Study questions: a small helical binder on a SnoaL-like protein

A binder for this site faces a mixed surface. Much of it is greasy, with phenylalanines, prolines and valines that want to be covered by nonpolar side chains. Threaded among these are charged and polar groups, plus loop and strand backbone whose hydrogen-bonding groups need partners. The binder must bury the first kind without stranding the second. The target is a SnoaL-like domain protein from Gimesia aquarii, and the binder is a 92-residue helical minibinder. Every structure and every binding outcome here is computed; none has been measured, so real binding remains unknown.

Target sequence: MTNRDLTLCFIERFCAGDVEGLVSILAENLQFRGPFHQFESREGYLTCLRHDPPVPSQFQVVSITESEDQVAVFFEYQKSNESVLIAQLFKCFDNQITEILLVFDGRGFVPD

Starting binder sequence: MRLSEEQRRRLRELVEDFVEELREEGDEMSPSTLEGLARQLKAIGRLESVEEVRQALGYILAAAPFFGPRNSREIRYWVNIFYERFKRLLSQ

The starting binder is the first parent. Each candidate is compared with the current parent and replaces it only if predicted to bind better. In the parent, helix 3 of the binder lies over the target's Phe104, Phe109 and Pro111, helix 2 reaches the loop at Pro35, Phe36 and His37, and the start of helix 4 meets Asp52.

Q: I was wondering whether you might tell me if Gln40→Phe, Gly58→Tyr and Ala62→Trp together make this a weaker binder of the target. Position 40 is on helix 2 of the binder; 58 and 62 are on helix 3.

A: Yes, a much weaker binder is predicted, and the parent stays. Gln40 had hydrogen-bonded through its side chain to the target's Pro35 backbone, and Ala62 had rested on Phe104 and Phe109. With the swaps, the model finds no dependable placement, so no new contacts can be read. Three larger aromatic side chains may simply be too bulky here, but the blame cannot be divided.

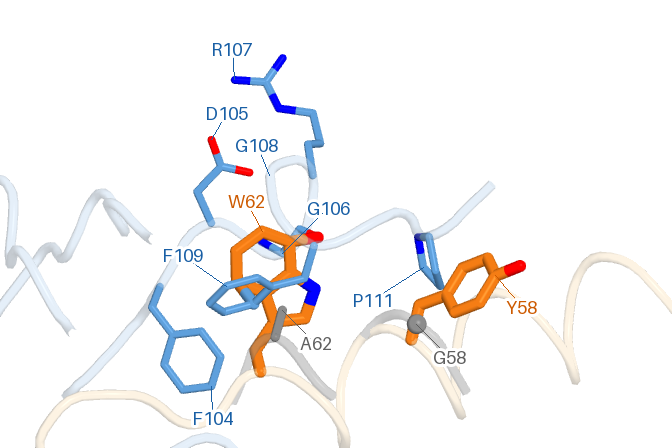
Ala62→Trp and Gly58→Tyr in the binder, old side chains gray and new ones orange, near the target's Phe104, Phe109 and Pro111 in blue. Here and below, any dashes link polar atoms that lie close in one sampled model; only those that persist from model to model count as bonds in the text.

Q: Could Ser32→Lys, Gly36→Lys and Tyr59→Ile cost the binder some of its grip on the target? The first two sit on helix 2, the third on helix 3.

A: Yes, the predicted grip loosens greatly, and the parent stays. Tyr59 had covered the target's Phe104 and Gly106, Ser32 touched Phe39, and Gly36 lay close to Phe36. The modelled complex is again too uncertain to interpret. One plausible factor is the pair of added positive charges beside a largely nonpolar patch, though the swaps were not separated.

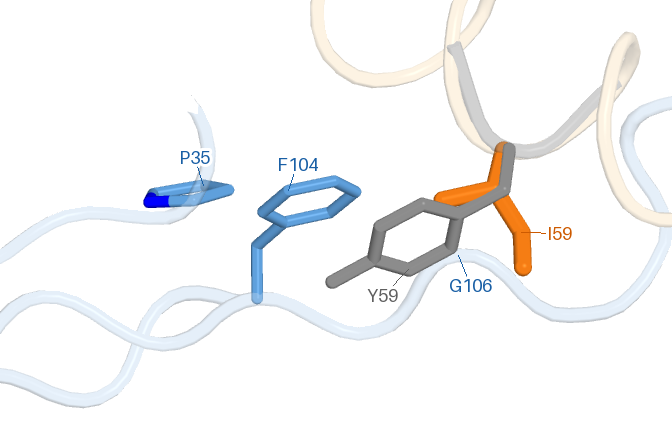
Tyr59→Ile, with the variant laid onto the earlier design's pose, near the target's Pro35, Phe104 and Gly106.

Q: Predict the direction in which Gly36→Phe with Tyr59→Asp shifts affinity for the target.

A: Downward; affinity is expected to drop by a large margin, and the parent stays. No trustworthy pose emerges, so the contacts cannot explain how. Tyr59 had offered an aromatic ring to the target's Phe104, and aspartate brings a negative charge instead, which is a poor match for that ring. The bulk added at position 36 may matter as well.

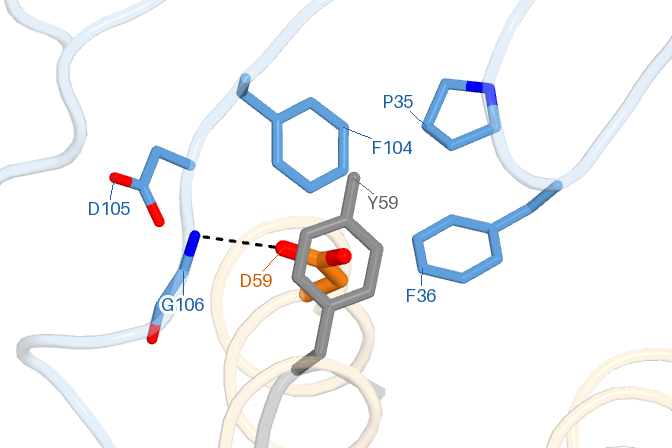
Tyr59→Asp in the binder, near the target's Phe36, Phe104 and Gly106.

Q: I was wondering whether you might tell me if Tyr59→Gln and Pro65→Phe, both on helix 3, make this binder a weaker binder of the target.

A: Not weaker; stronger, by prediction, and this candidate becomes the parent. Pro65 had met only the target's Lys79. Phe65 spreads over Tyr77, Lys79, Glu82, Ser83, Val84 and Phe109, and its backbone hydrogen-bonds to Lys79. Gln59 gives up Phe104 but hydrogen-bonds to the Gly106 backbone. The wide nonpolar contact of Phe65 probably helps, though the two swaps came together.

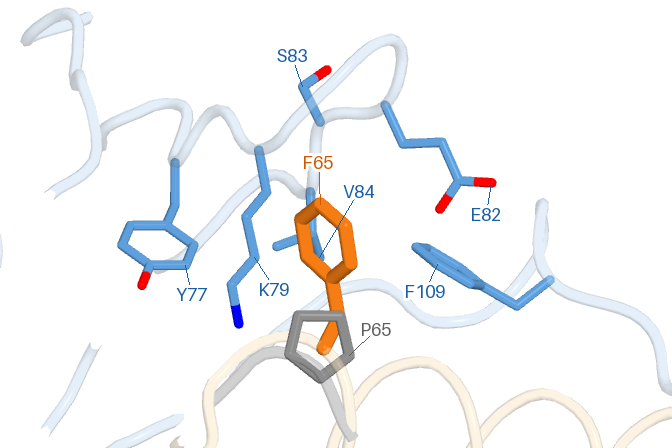
Pro65→Phe in the binder, near the target's Tyr77, Lys79, Glu82, Ser83, Val84 and Phe109.

Q: Could Asn71→Ile, near the start of helix 4, cost the binder some of its grip on the target?

A: Yes, the grip is predicted to loosen, and the parent stays. Asn71 had bonded to the target's Asp52 through both backbone and side chain. Ile71 keeps the backbone bond and adds contact with His51, but its side chain cannot hydrogen-bond. Losing that polar partner for a charged aspartate is the likely cost.

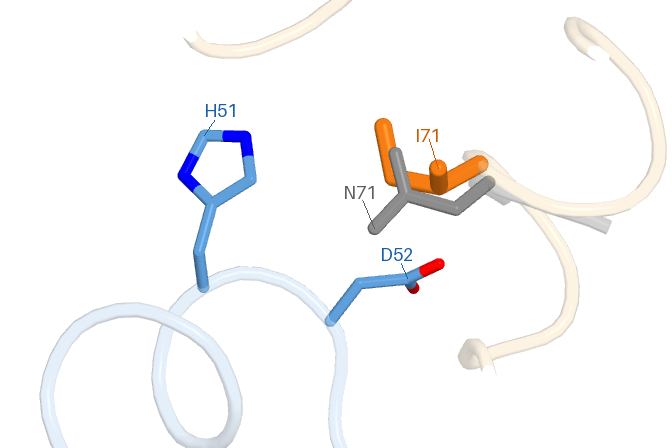
Asn71→Ile in the binder, near the target's His51 and Asp52.

Q: Predict the direction in which Ser32→Gly, Phe66→Leu and Phe67→Tyr shift affinity for the target. Position 66 ends helix 3, and 67 is in the loop after it.

A: Upward; affinity is predicted to rise, and this candidate becomes the parent. Tyr67 keeps Phe67's contacts with the target's Phe36 and His37 and adds a side-chain hydrogen bond to His37. Gly32 gains a backbone bond to His37. Leu66 still covers Tyr77, Ile86, Leu102 and Phe104 but lets go of Phe14. Tyr67's added polar group may contribute, but no single swap can claim the gain.

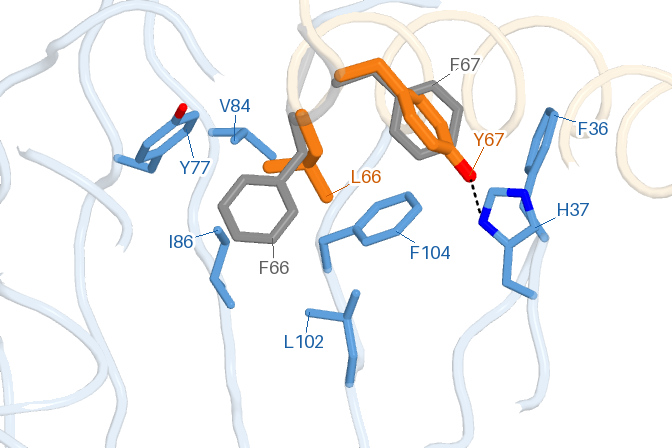
Phe66→Leu and Phe67→Tyr in the binder, near the target's Phe36, His37, Tyr77, Ile86, Leu102 and Phe104.

Q: I was wondering whether you might tell me if Leu61→Val and Phe65→His, both on helix 3, make this binder a weaker binder of the target.

A: Yes, a weaker binder is predicted, and the parent stays. His65 hydrogen-bonds to the target's Glu82 but loses contact with Tyr77, Lys79 and Ser83. Val61 no longer rests firmly on Phe109. Both swaps reduce nonpolar bulk, which may outweigh the new polar bond; their shares are unknown.

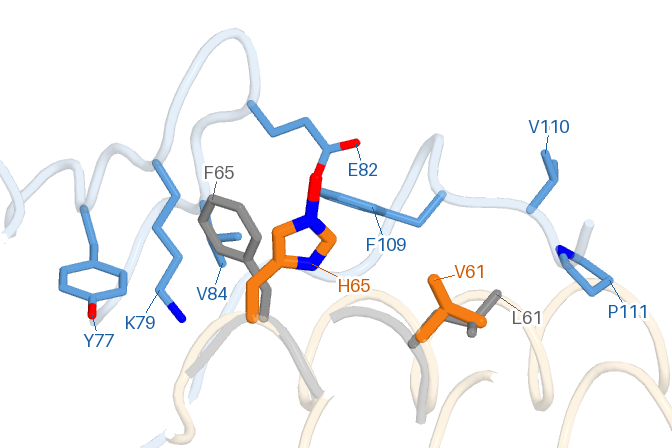
Phe65→His and Leu61→Val in the binder, near the target's Tyr77, Lys79, Glu82, Val84, Phe109 and Val110.

Q: Could Gly58→Arg, on helix 3, cost the binder some of its grip on the target?

A: Yes, the predicted grip loosens greatly, and the parent stays. Gly58 had only grazed the target's loop. Arg58 lies on Phe109 and hydrogen-bonds to its backbone, yet the binder's Arg54 loses its contact with Val110 and its bond to the Pro111 backbone. Two nearby positive charges may disfavor each other, making the exchange a poor one.

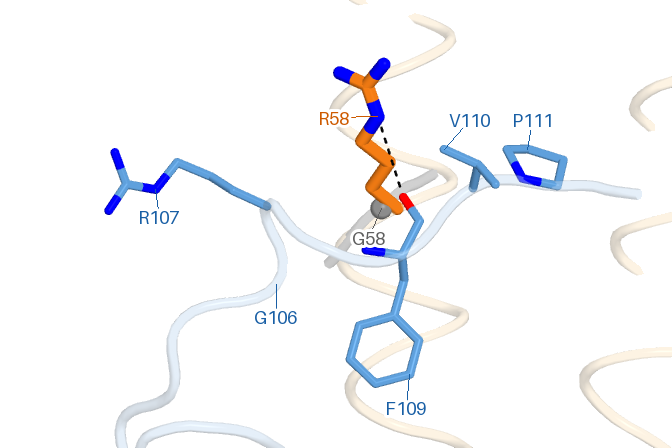
Gly58→Arg in the binder, near the target's Gly106, Phe109, Val110 and Pro111.

Q: Predict the direction in which Ser30→Ile, Ile60→Met and Leu66→Glu shift affinity for the target. Position 30 is in the loop before helix 2; the others are on helix 3.

A: Downward; affinity is predicted to drop, and the parent stays. Glu66 loses the target's Tyr77 and Ile86, though it touches Phe14. Met60 keeps its contact with Phe36, while Ile30 weakens the one with His51. A negative charge in the greasy pocket around position 66 is a likely problem, but the swaps were tried only as a set.

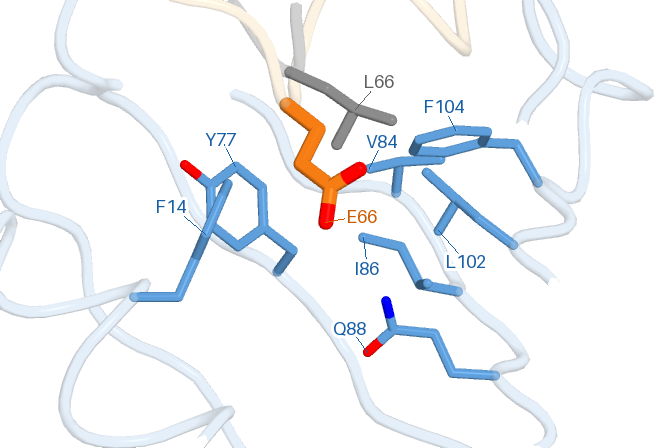
Leu66→Glu in the binder, near the target's Phe14, Tyr77, Ile86, Leu102 and Phe104.

Q: I was wondering whether you might tell me if Leu66→Tyr makes this binder a weaker binder of the target.

A: Not weaker; stronger, by prediction, and this candidate becomes the parent. Tyr66 holds all of Leu66's partners, namely the target's Tyr77, Ile86, Leu102 and Phe104, and adds Phe14. Some contacts elsewhere are lost, including Gly32's backbone bond to His37. As the only swap, it earns the credit: a broad aromatic ring probably fills this mostly nonpolar pocket better than leucine does.

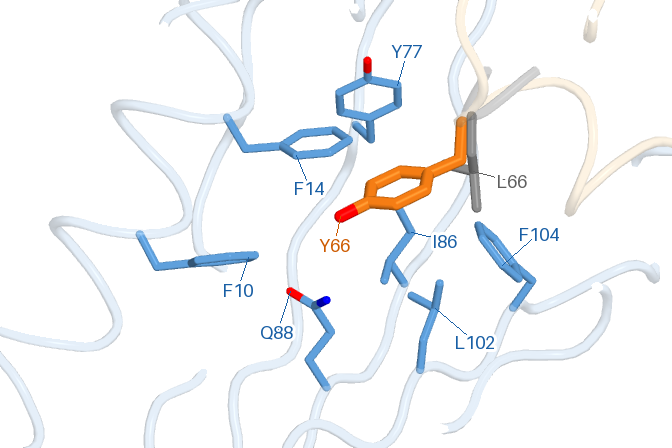
Leu66→Tyr in the binder, near the target's Phe14, Tyr77, Ile86, Leu102 and Phe104.

Q: Could Gly58→Arg cost the binder some of its grip on the target, now that the parent carries Tyr66?

A: Yes, the grip is predicted to loosen, and the parent stays. Arg58 covers the target's Gly106 and Phe109 and bonds to the Phe109 backbone. Arg54 again loses Val110 and the Pro111 backbone, which fits the idea that the two arginines compete poorly for one small region.

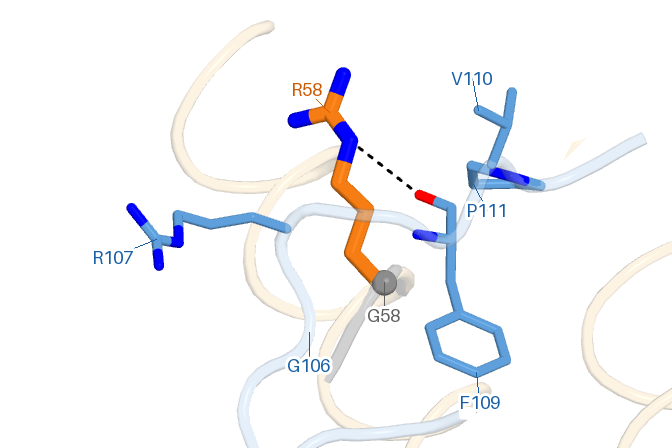
Gly58→Arg in the parent carrying Tyr66, near the target's Gly106, Phe109, Val110 and Pro111.

Q: Predict the direction in which Gly58→Arg with Glu84→Arg shifts affinity for the target. Glu84, on helix 4, has no steady contact with the target.

A: Downward; affinity is predicted to drop by a large margin, and the parent stays. Arg58 makes its usual contacts with Gly106 and Phe109, and Arg54's are lost. Arg84 only brushes the target's Asp112, while Tyr83 loses its bond to that residue's backbone. The drop is larger than for Arg58 alone, so replacing Glu84 does not appear to help.

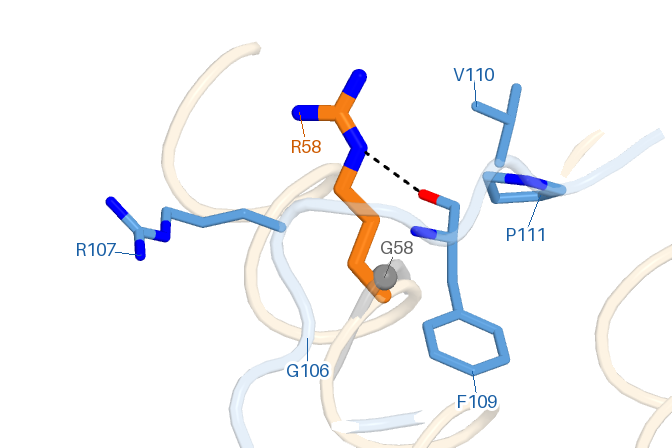
Gly58→Arg, from the candidate that also carries Glu84→Arg, near the target's Gly106, Phe109, Val110 and Pro111.

Q: I was wondering whether you might tell me if Gly45→Ala with Gly58→Arg makes this binder a weaker binder of the target. Position 45 is at the end of helix 2, away from the target.

A: Yes, a much weaker binder is predicted, and the parent stays. Ala45 touches nothing on the target, as Gly45 did. Arg58 reaches Phe109 while Arg54's bonds disappear, and a new salt bridge from the binder's Arg76 to the target's Glu82 does not rescue the candidate. The contacts do not show what Ala45 adds to the loss.

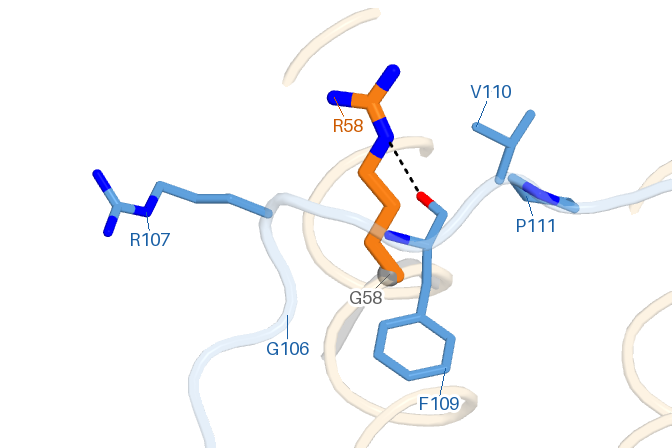
Gly58→Arg, from the candidate that also carries Gly45→Ala, near the target's Gly106, Phe109, Val110 and Pro111.

Q: Could Leu61→Phe, on helix 3, cost the binder some of its grip on the target?

A: Yes, the predicted grip loosens greatly, and the parent stays. Phe61 keeps Leu61's contact with the target's Phe109 and adds Pro111, and Arg76 gains a salt bridge to Glu82. On contacts alone this looks like an improvement, so they do not explain the result. The larger ring may fit badly, but that is only a guess.

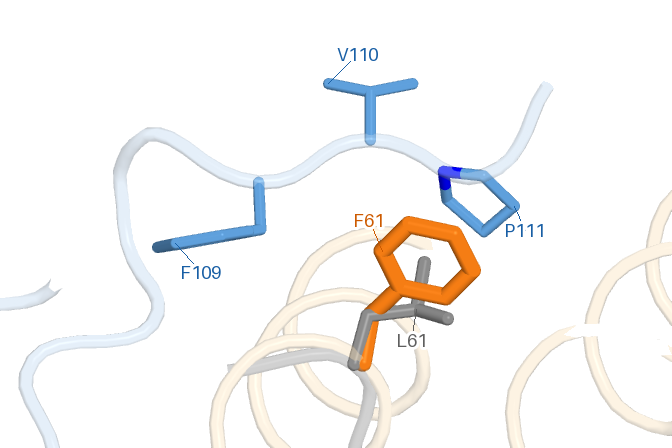
Leu61→Phe in the binder, near the target's Phe109, Val110 and Pro111.

Q: Predict the direction in which Ala62→Val, on helix 3, shifts affinity for the target.

A: Downward; affinity is predicted to drop by a large margin, and the parent stays. Ala62 touches the target's Phe109; Val62 touches Val84, Phe104, Gly106 and Phe109. Leu61, next door, loses Phe109. More contact with a worse outcome is not explained by the list, though crowding from the added bulk is possible.

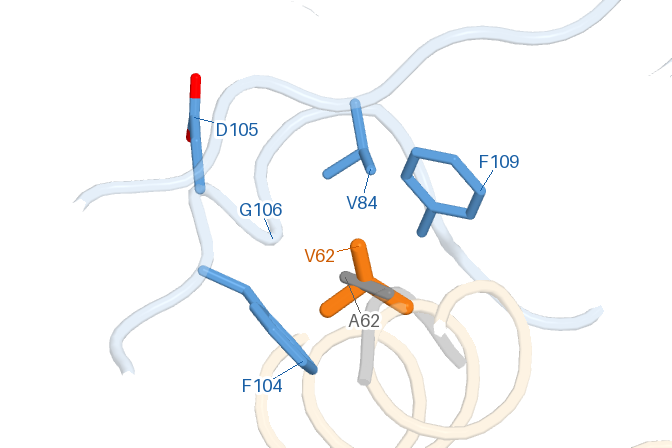
Ala62→Val in the binder, near the target's Val84, Phe104, Gly106 and Phe109.

Q: I was wondering whether you might tell me if Ala63→Met, on helix 3, makes this binder a weaker binder of the target.

A: Yes, a weaker binder is predicted, and the parent stays. Met63 meets the same three target residues as Ala63: Pro35, Phe36 and Phe104. Meanwhile, Arg54 loses its bond to the Pro111 backbone and Tyr83 its bond to the Asp112 backbone. The longer side chain gains no new partner and may disturb its surroundings.

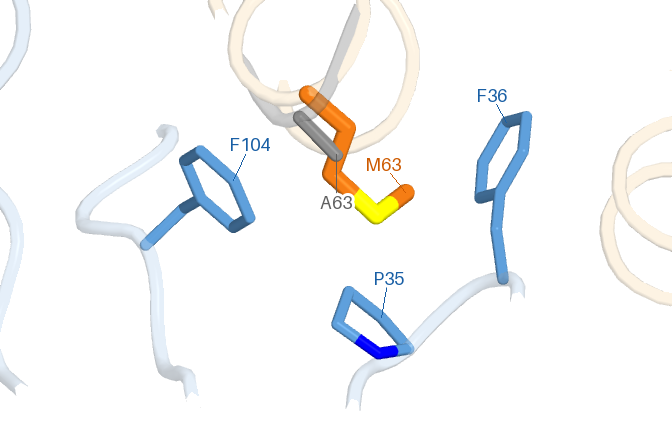
Ala63→Met in the binder, near the target's Pro35, Phe36 and Phe104.

Q: Could Gly36→Asp, on helix 2, cost the binder some of its grip on the target?

A: Yes, the predicted grip loosens greatly, and the parent stays. Asp36 rests on the target's Phe36 and hydrogen-bonds to His37, where Gly36 barely made contact. In return, Thr33 loses its backbone bond to His37, Gln59 its bond to the Phe104 backbone, and Ala63 its contact with Pro35. A charged side chain against Phe36 is probably unfavorable.

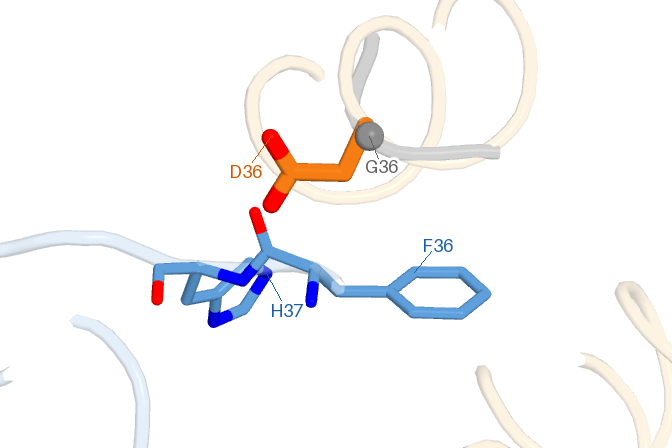
Gly36→Asp in the binder, near the target's Phe36 and His37.

Q: Predict the direction in which Gln7→Thr, Gly58→Arg and Asn71→Ile shift affinity for the target. Position 7 is on helix 1, clear of the target.

A: Downward; affinity is predicted to drop by a large margin, and the parent stays. Thr7 makes no contact, as before. Arg58 gains Phe109 while Arg54 loses Val110 and Pro111, and Ile71 drops the side-chain bond to Asp52. Arg58 and Ile71 each did worse alone, the latter in an earlier parent, so a combined loss is unsurprising.

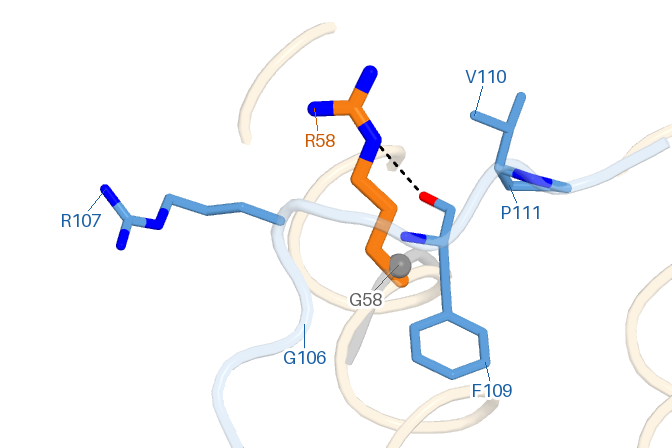
Gly58→Arg, from the candidate that also carries Gln7→Thr and Asn71→Ile, near the target's Gly106, Phe109, Val110 and Pro111.

Q: I was wondering whether you might tell me if Gly32→Ile with Asn71→Ile makes this binder a weaker binder of the target.

A: Not weaker, just about equivalent by prediction, so the parent stays. Ile32 gains contact with the target's His37 and Phe39, while Ile71 again lacks the side-chain bond to Asp52. Thr33 also loses its backbone bond to His37. The nonpolar gain at 32 may offset the polar loss at 71, but Gly32→Ile was never tried alone.

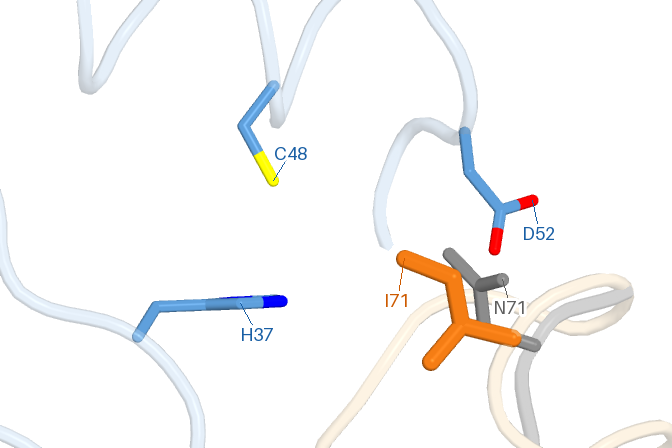
Asn71→Ile, from the candidate that also carries Gly32→Ile, near the target's His37 and Asp52.

The best design overall is therefore the parent that gained Tyr66. It differs from the start by Ser32→Gly, Tyr59→Gln, Pro65→Phe, Phe66→Tyr and Phe67→Tyr, and is predicted to bind far better than the start.

Final binder sequence: MRLSEEQRRRLRELVEDFVEELREEGDEMSPGTLEGLARQLKAIGRLESVEEVRQALGQILAAAFYYGPRNSREIRYWVNIFYERFKRLLSQ

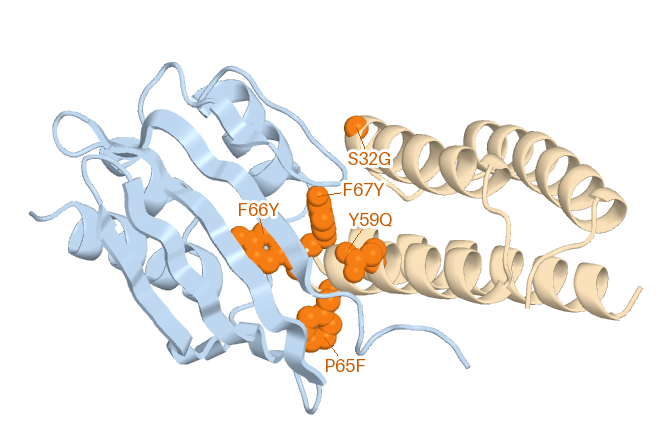
The whole final complex, target pale blue and binder pale orange, with the side chains that differ from the start shown as orange spheres.

What does this target want from a binder? The predictions favor broad aromatic side chains at the end of helix 3. Tyr66 has the clearest support, since it beat leucine as a lone swap in the pocket formed by the target's Phe14, Tyr77, Ile86, Leu102 and Phe104. Phe65 covers the neighboring strands, and Tyr67 pairs ring contact with a hydrogen bond to His37, but both arrived alongside other swaps, as did Gln59, which bonds to the backbone at Phe104 and Gly106.

Polar side chains belong where the target offers polar partners. Asn71 suits Asp52, although isoleucine there was tolerated when Ile32 came with it. Thr33, Arg39 and Gln40 hold the loop from Pro35 to His37, and Arg54 holds the Pro111 backbone; of these, only Gln40 was ever changed, and only within a group.

Elsewhere on the helices, the predictions favor restraint. Keep glycine at 58, where arginine lost every time and tyrosine failed in company, and at 36, where lysine, phenylalanine and aspartate all came out behind. Keep alanine at 62 and 63, and leucine at 61. Avoid charge in the greasy pocket at 66, and do not judge a swap by contact count alone: several candidates gained contacts and were still predicted to bind worse.